# A nanobody against a Sphingomonas PilZ domain-containing protein

The binder covers a patch of β-strands and neighbouring loops on a PilZ domain-containing protein from an unclassified Sphingomonas. Here tryptophan, methionine and leucine side chains lie among arginines.

Target: MNTAGLRTSIDDRSEPRIDVIHRTRLTGADGVDRLVTVVNVSARGLMVRVEGDHAEGDCVQIILPRVGKVAAQVRWSLGGRIGCRLDRMIGMSDYHAILQAMRRA

Starting nanobody: QVQLQESGGGLVQPGGSLRLSCAASGLTFPPFAMSWYRQAPGKERELVATTFNEGGSTQYADSVKGRFTISRDNAKNTVSLQMNSLKPEDTAVYYCNLMFTIDGDAYYYWGQGTQVTVSS

Co-folded model of the target and the binder:
Amino acid sequence: MNTAGLRTSIDDRSEPRIDVIHRTRLTGADGVDRLVTVVNVSARGLMVRVEGDHAEGDCVQIILPRVGKVAAQVRWSLGGRIGCRLDRMIGMSDYHAILQAMRRA
Amino acid sequence: QVQLQESGGGLVQPGGSLRLSCAASGLTFPPFAMSWYRQAPGKERELVATTFNEGGSTQYADSVKGRFTISRDNAKNTVSLQMNSLKPEDTAVYYCNLMFTIDGDAYYYWGQGTQVTVSS
């Protein structure tokens, strides 16, 4: 868990966090499947608008275009949004295809 | 290096107004959220207001809705909190907070706090 601002050299070139609006399903740590909205995506992370309580450290699964169900860990929660870090980074070609699918939806 | 400079606190009578300001420097990209928190003696720090990235939504604690307004000036990298109709229960140290997100993680920066005292 890395909540301190230790990475002051955070590289803004690590790749763009793209604002999207993509409705999909998320399985929470409670095993409950919910309709959610992905509002931001990068190769390693997602921001999701979701109902219910999701605690930092919770493991969730989210369905994405192209790659299907992906596992992630909740890293923060604020304002009905959660930040999720993917267990595995999305490869470059899949990432671009996901972005195209989300922008065209 | 991100640095935050808060100002605008003070002593005011009930029903009065104050405007808090927080100037940020050292930013390399826009924060996801800019917020004001407050902490009264003996209480936990609580969220007062948040503005989410440029053109984004705002959120307020129920206890301040209709009385407080958060705003941001992106040209000056400043977030402000206009506090009207102040009540004694608004007495607290107010903290500016910036939240950055990268790859699902969040990074937080806090100001030093500015005291607001509402008393006759």

Structures and effects on binding alike are computed predictions, not measurements. Numbering runs sequentially along each chain, without an antibody scheme.

The nanobody starts with its CDR1 and CDR2 loops on the target's Met47, Trp76, Leu78 and Arg81. CDR3 also covers that tryptophan and reaches target Ser42, Arg75 and Arg85.

## 1. D103P/A106S

The CDR3 mutant D103P/A106S underperforms the starting design in silico. Binder Asp103 originally hydrogen-bonds to target Ser42 and has a backbone hydrogen bond with target Arg85, while binder Ala106 rests on target Trp76. Proline may distort this loop, but the mutant cannot be placed reliably.

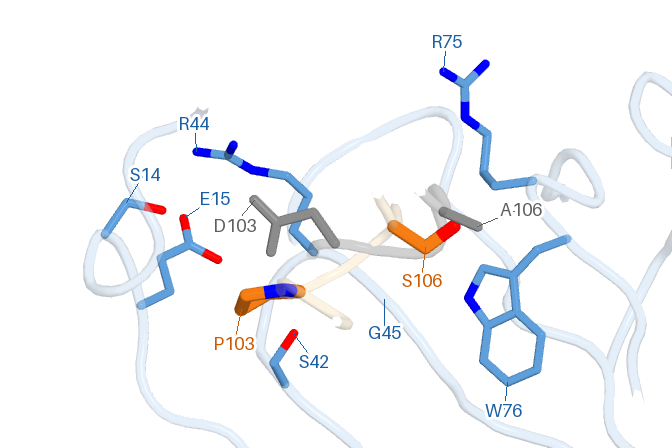
D103P/A106S near target Ser42, Arg44 and Trp76, with old side chains gray, new ones orange and target residues blue. Throughout, dashed lines are the polar contacts of just the one model drawn; only those that persist from model to model count as bonds in the text.

## 2. F52Y/D105M/Y108S

With F52Y/D105M/Y108S, the nanobody underperforms the start in silico by a wide margin. Its position on the target becomes uncertain. Methionine cannot reproduce binder Asp105's salt bridges to target Arg75 and Arg85, although altering binder Phe52, which lies against target Leu78 and Arg81, may also matter.

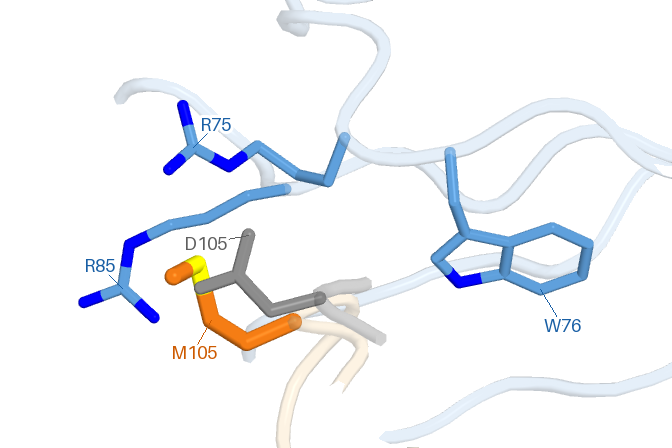
D105M beside target Arg75, Trp76 and Arg85.

## 3. D105I/Y107L

In silico, D105I/Y107L underperforms the start. Binder Ile105 still touches target Arg75 but forms no salt bridges, and binder Leu107 keeps target Ile10 while losing target Arg7. Nonpolar contact seems a poor substitute for charge pairing here.

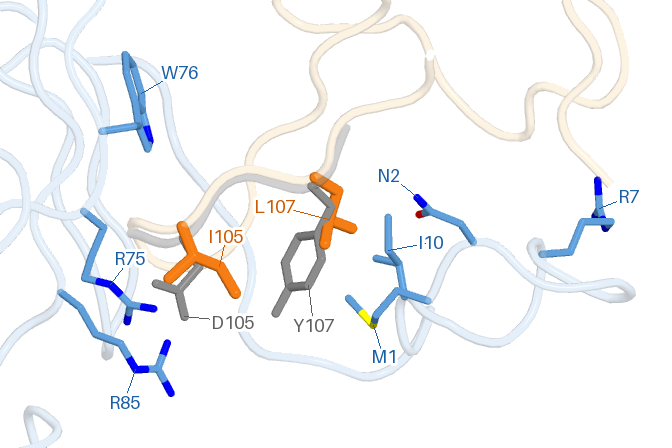
D105I/Y107L with target Arg7, Ile10, Arg75 and Arg85.

## 4. F52L/I102Y

F52L/I102Y outperforms the start in silico and becomes the best design so far. In CDR2, Leu52 retains target Leu78 and Arg81 and adds target Gly79. In CDR3, Tyr102 meets target Arg13 in place of target Ile10. The binder shifts, and its Ser57 loses a hydrogen bond to target Arg81. Either mutation could supply the gain.

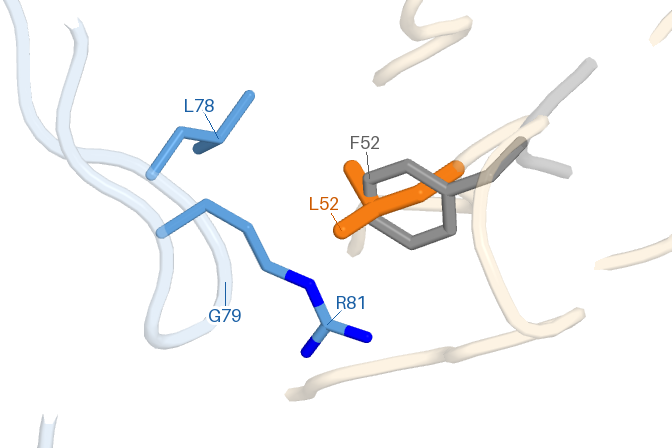
F52L beside target Leu78, Gly79 and Arg81.

## 5. Y102A/G104Q/D105E

Against mutant 4, Y102A/G104Q/D105E underperforms in silico. Binder Ala102 no longer reaches target Arg13. Binder Gln104 touches target Gly45 but lacks glycine's backbone hydrogen bond to target Trp76, and binder Glu105 pairs with target Arg75 alone. Any of these losses could contribute.

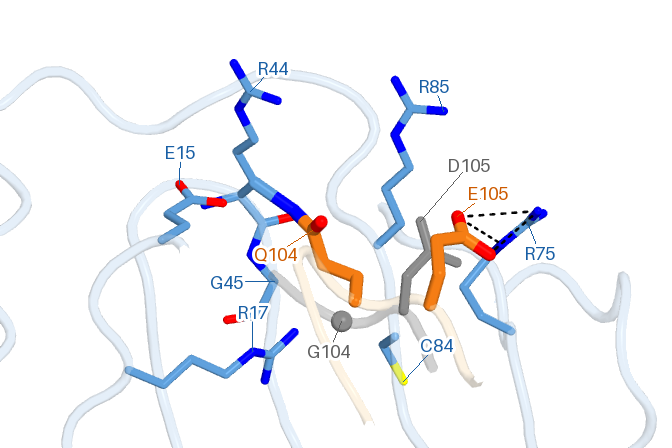
G104Q/D105E near target Gly45, Arg75 and Arg85.

## 6. G55Y/D103Y/Y107L

The combination G55Y/D103Y/Y107L greatly underperforms mutant 4 in silico. Binder Tyr103 trades the hydrogen bonds to target Ser42 and Arg85 for one to the backbone of target Glu15, while the other new side chains find no lasting partner. The binder moves, and its Glu54 parts from target Val39 and Arg49.

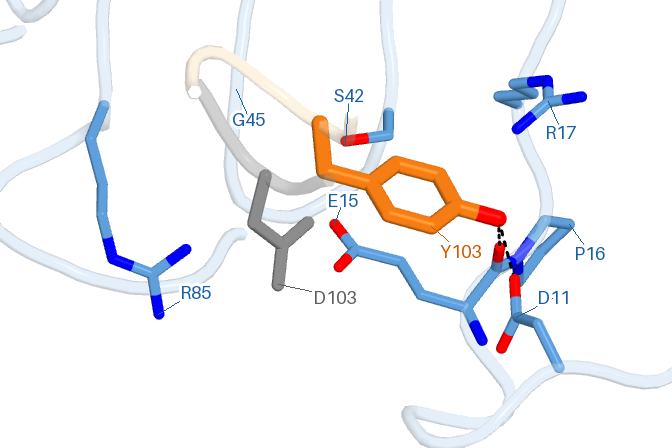
D103Y among target Glu15, Ser42 and Arg85.

## 7. Q59I/F100L/D103N

Q59I/F100L/D103N roughly matches mutant 4 in silico and is not kept. Binder Asn103 preserves aspartate's contacts with target Ser42, Arg44 and Arg85, suggesting that shape and hydrogen bonding matter more here than charge. Binder Leu100 maintains packing against target Ile10, while binder Ile59 only grazes target Leu78 and Gly79.

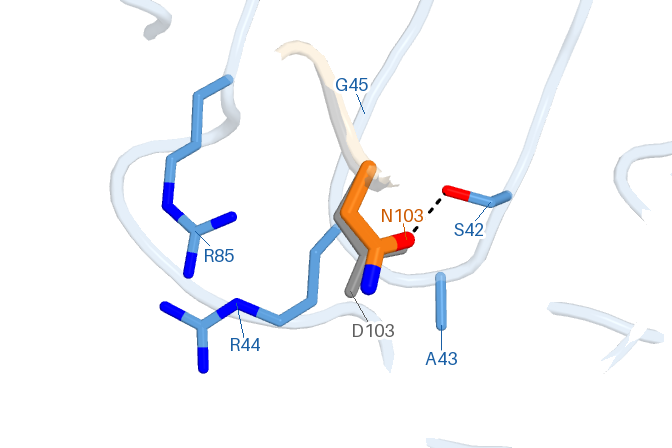
D103N with target Ser42, Arg44 and Arg85.

## 8. T28N/L52M/M99V

Carrying T28N/L52M/M99V, the design heavily underperforms mutant 4 in silico. No dependable arrangement of the complex emerges. The shorter valine may forfeit binder Met99's packing on target Trp76, and binder Met52 may fit target Leu78 less well than leucine does, but both explanations are conjecture.

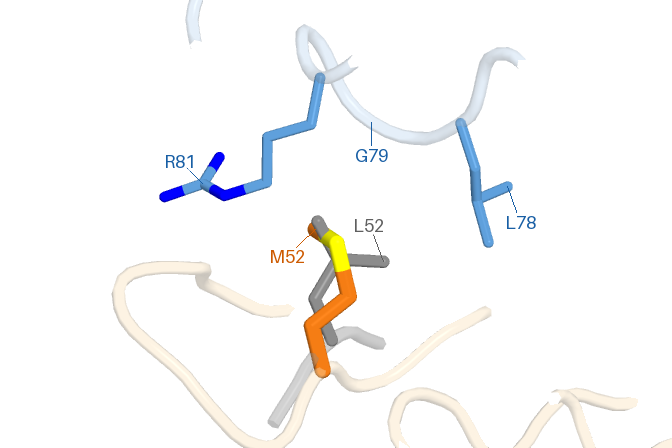
L52M near target Leu78, Gly79 and Arg81.

## 9. D103Y/D105N

D103Y/D105N underperforms mutant 4 in silico, and the gap is large. Binder Tyr103 spreads onto target Glu15 and Pro16 but loses the hydrogen bond to target Ser42. Neutral binder Asn105 hydrogen-bonds to target Arg75 without any salt bridge. The added packing apparently cannot repay these polar losses.

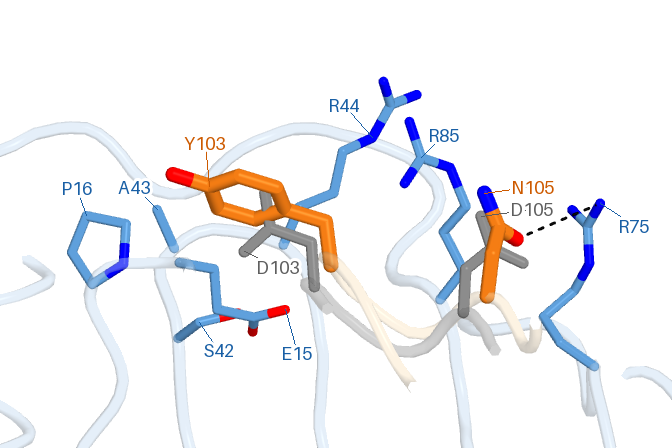
D103Y/D105N with target Glu15, Pro16, Ser42, Arg75 and Arg85.

## 10. F29E/S57I

With F29E/S57I, the nanobody outperforms mutant 4 in silico, and both mutations are carried forward. Before and after, binder position 29 only brushes target Arg17, and binder position 57 skims target Gly79 and Arg81. The binder resettles: its Asp105 gains a backbone hydrogen bond to target Trp76, while its Glu54 leaves target Val39 and Arg49. Glutamate may suit the positive surroundings, but direct contacts do not explain the gain.

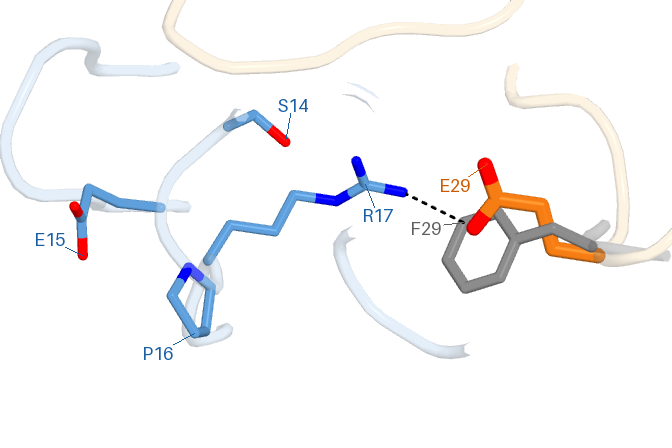
F29E near target Pro16 and Arg17.

## 11. I57V/G104I

Compared with mutant 10, I57V/G104I severely underperforms in silico. Binder Val57 remains peripheral. Binder Ile104 presses against target Arg44, Gly45 and Arg85 and loses the backbone hydrogen bond to target Trp76. As the binder shifts, its Asp103 gains a salt bridge to target Arg44 but loses its backbone bond to target Arg85. The added bulk probably displaces the loop.

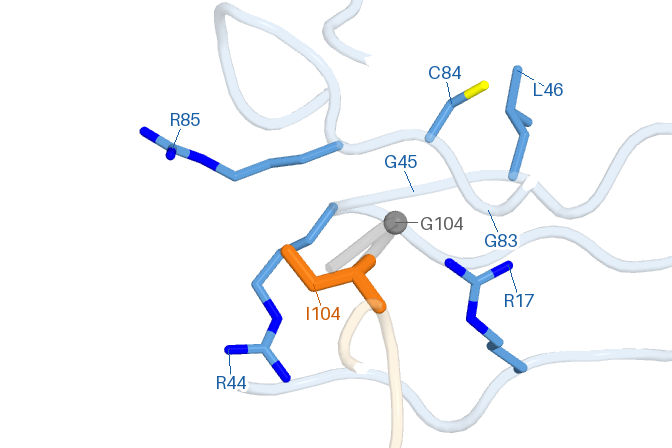
G104I beside target Arg44, Gly45 and Arg85.

## 12. F32V/D105E/Y108H

In silico, F32V/D105E/Y108H outperforms mutant 10 and replaces it as the best design so far. Binder Glu105 packs against and forms salt bridges with target Arg75 and Arg85, though aspartate's backbone bond to target Trp76 is gone. In mutant 5 it bridges only to the first arginine, so context seems to matter.

Binder Val32 keeps target Met47 but releases target Trp76, and binder His108 makes no stable contact. In the shifted complex, binder Glu54 regains target Val39 and Arg49, and binder Met99 reaches target Leu78. No single mutation can be credited.

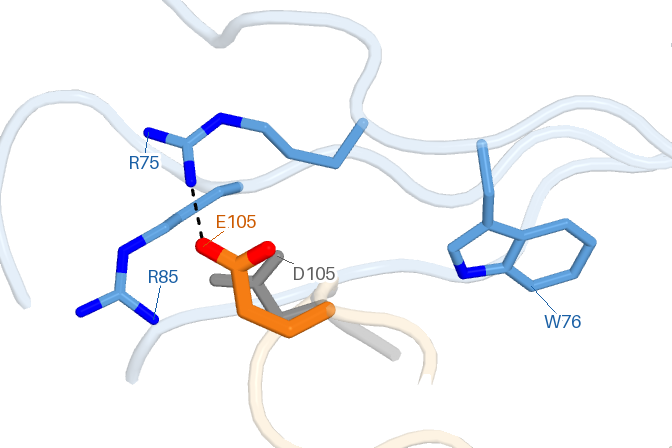
D105E with target Arg75, Trp76 and Arg85.

## 13. G55W/Q59N

The CDR2 mutant G55W/Q59N underperforms mutant 12 in silico. Despite its size, binder Trp55 scarcely meets target Arg81. Binder Asn59, a methylene shorter than glutamine, largely withdraws from target Gly79, which may contribute to the decline.

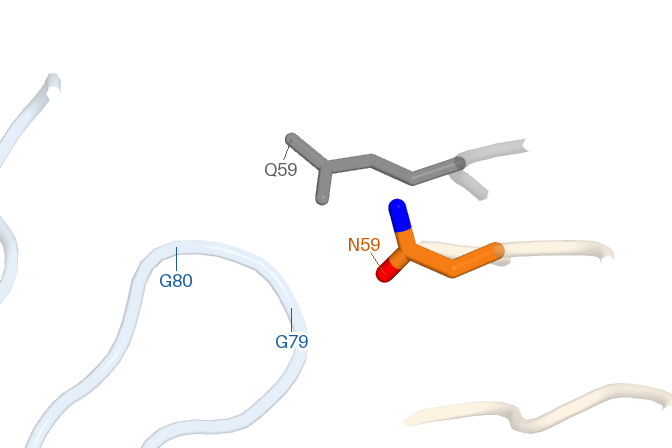
Q59N beside target Gly79 and Gly80.

## 14. T101W/G104T

Relative to mutant 12, T101W/G104T underperforms in silico. Binder Trp101 packs broadly, including on target Met47 and Trp76, yet both mutated positions lose their hydrogen bonds to the latter. The binder moves, separating its Asp103 from target Ser42 and breaking its Glu29 salt bridge to target Arg17. Bulk appears to cost polar fit.

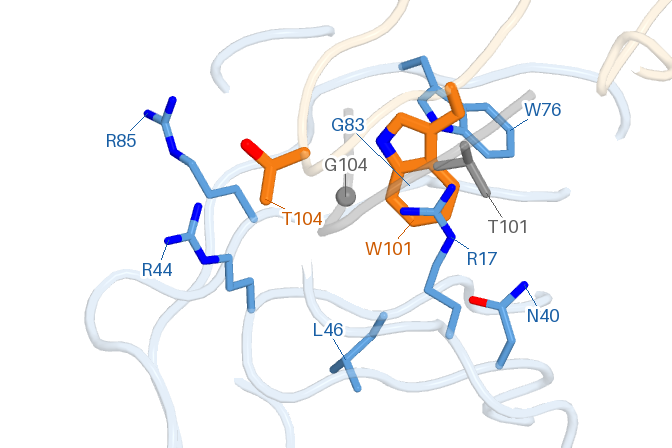
T101W/G104T among target Arg17, Arg44, Trp76 and Arg85.

## 15. V32I/A33M

V32I/A33M, in CDR1, strongly underperforms mutant 12 in silico. Binder Ile32 stays on target Met47, while binder Met33 extends onto target Trp76, Leu78 and Arg81. It may crowd its neighbours, since binder Met99 loses target Leu78 and binder Glu54 loses target Val39 and Arg49.

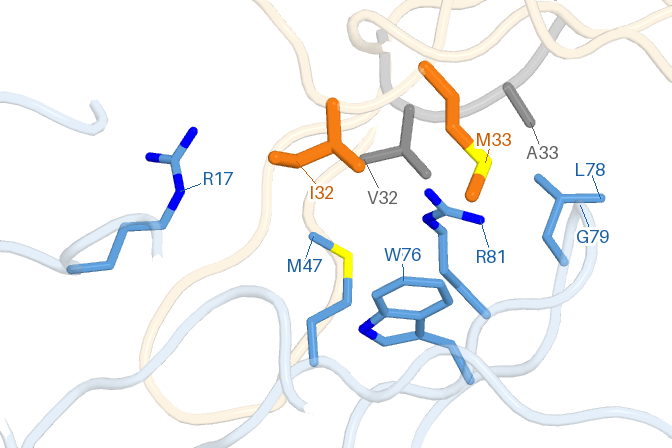
V32I/A33M with target Met47, Trp76, Leu78 and Arg81.

## 16. T28D/P30H

T28D/P30H performs about level with mutant 12 in silico and is not retained. Binder Asp28 has no persistent partner, and binder His30, like proline, merely grazes target Arg17. Such marginal positions plausibly tolerate change.

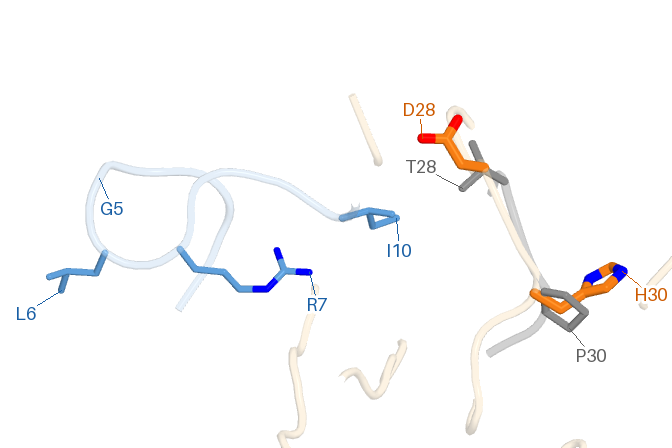
T28D/P30H near target Arg7 and Ile10.

## What the target wants from a binder

The best design overall is mutant 12, which carries F29E/F32V/F52L/S57I/I102Y/D105E/Y108H. It far outperforms the start in silico, and its interface is predicted with confidence.

Final nanobody: QVQLQESGGGLVQPGGSLRLSCAASGLTEPPVAMSWYRQAPGKERELVATTLNEGGITQYADSVKGRFTISRDNAKNTVSLQMNSLKPEDTAVYYCNLMFTYDGEAYHYWGQGTQVTVSS

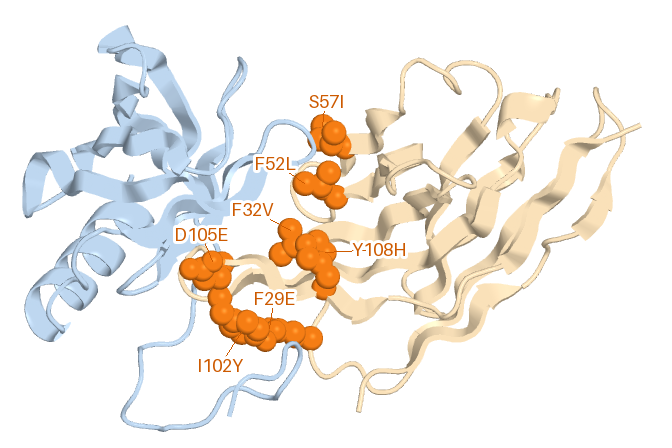
The final complex, with the target pale blue, the binder pale orange and side chains that differ from the start as orange spheres.

The predictions favor a compact, polar stretch of CDR3. Binder Thr101 hydrogen-bonds to target Arg17 and Trp76. Binder position 103 suits aspartate, or apparently asparagine, for target Ser42. Glycine at 104 preserves the backbone bond to target Trp76, and 105 calls for an acid that reaches both target Arg75 and Arg85.

Around this core, they favor modest nonpolar side chains: binder Val32 on target Met47, binder Leu52 on target Arg81, and binder Met99 and Ala106 on target Trp76. Binder Gln59 covers target Gly79. Further acids complement the arginines, with binder Glu29 facing target Arg17 and binder Glu54 facing target Arg49 and Arg81.

They disfavor designs with proline or tyrosine at binder position 103, a side chain at 104, a neutral residue at 105, or bulk at 33 or 101, even when packing increases. Because every mutant combines changes, these preferences remain inferences.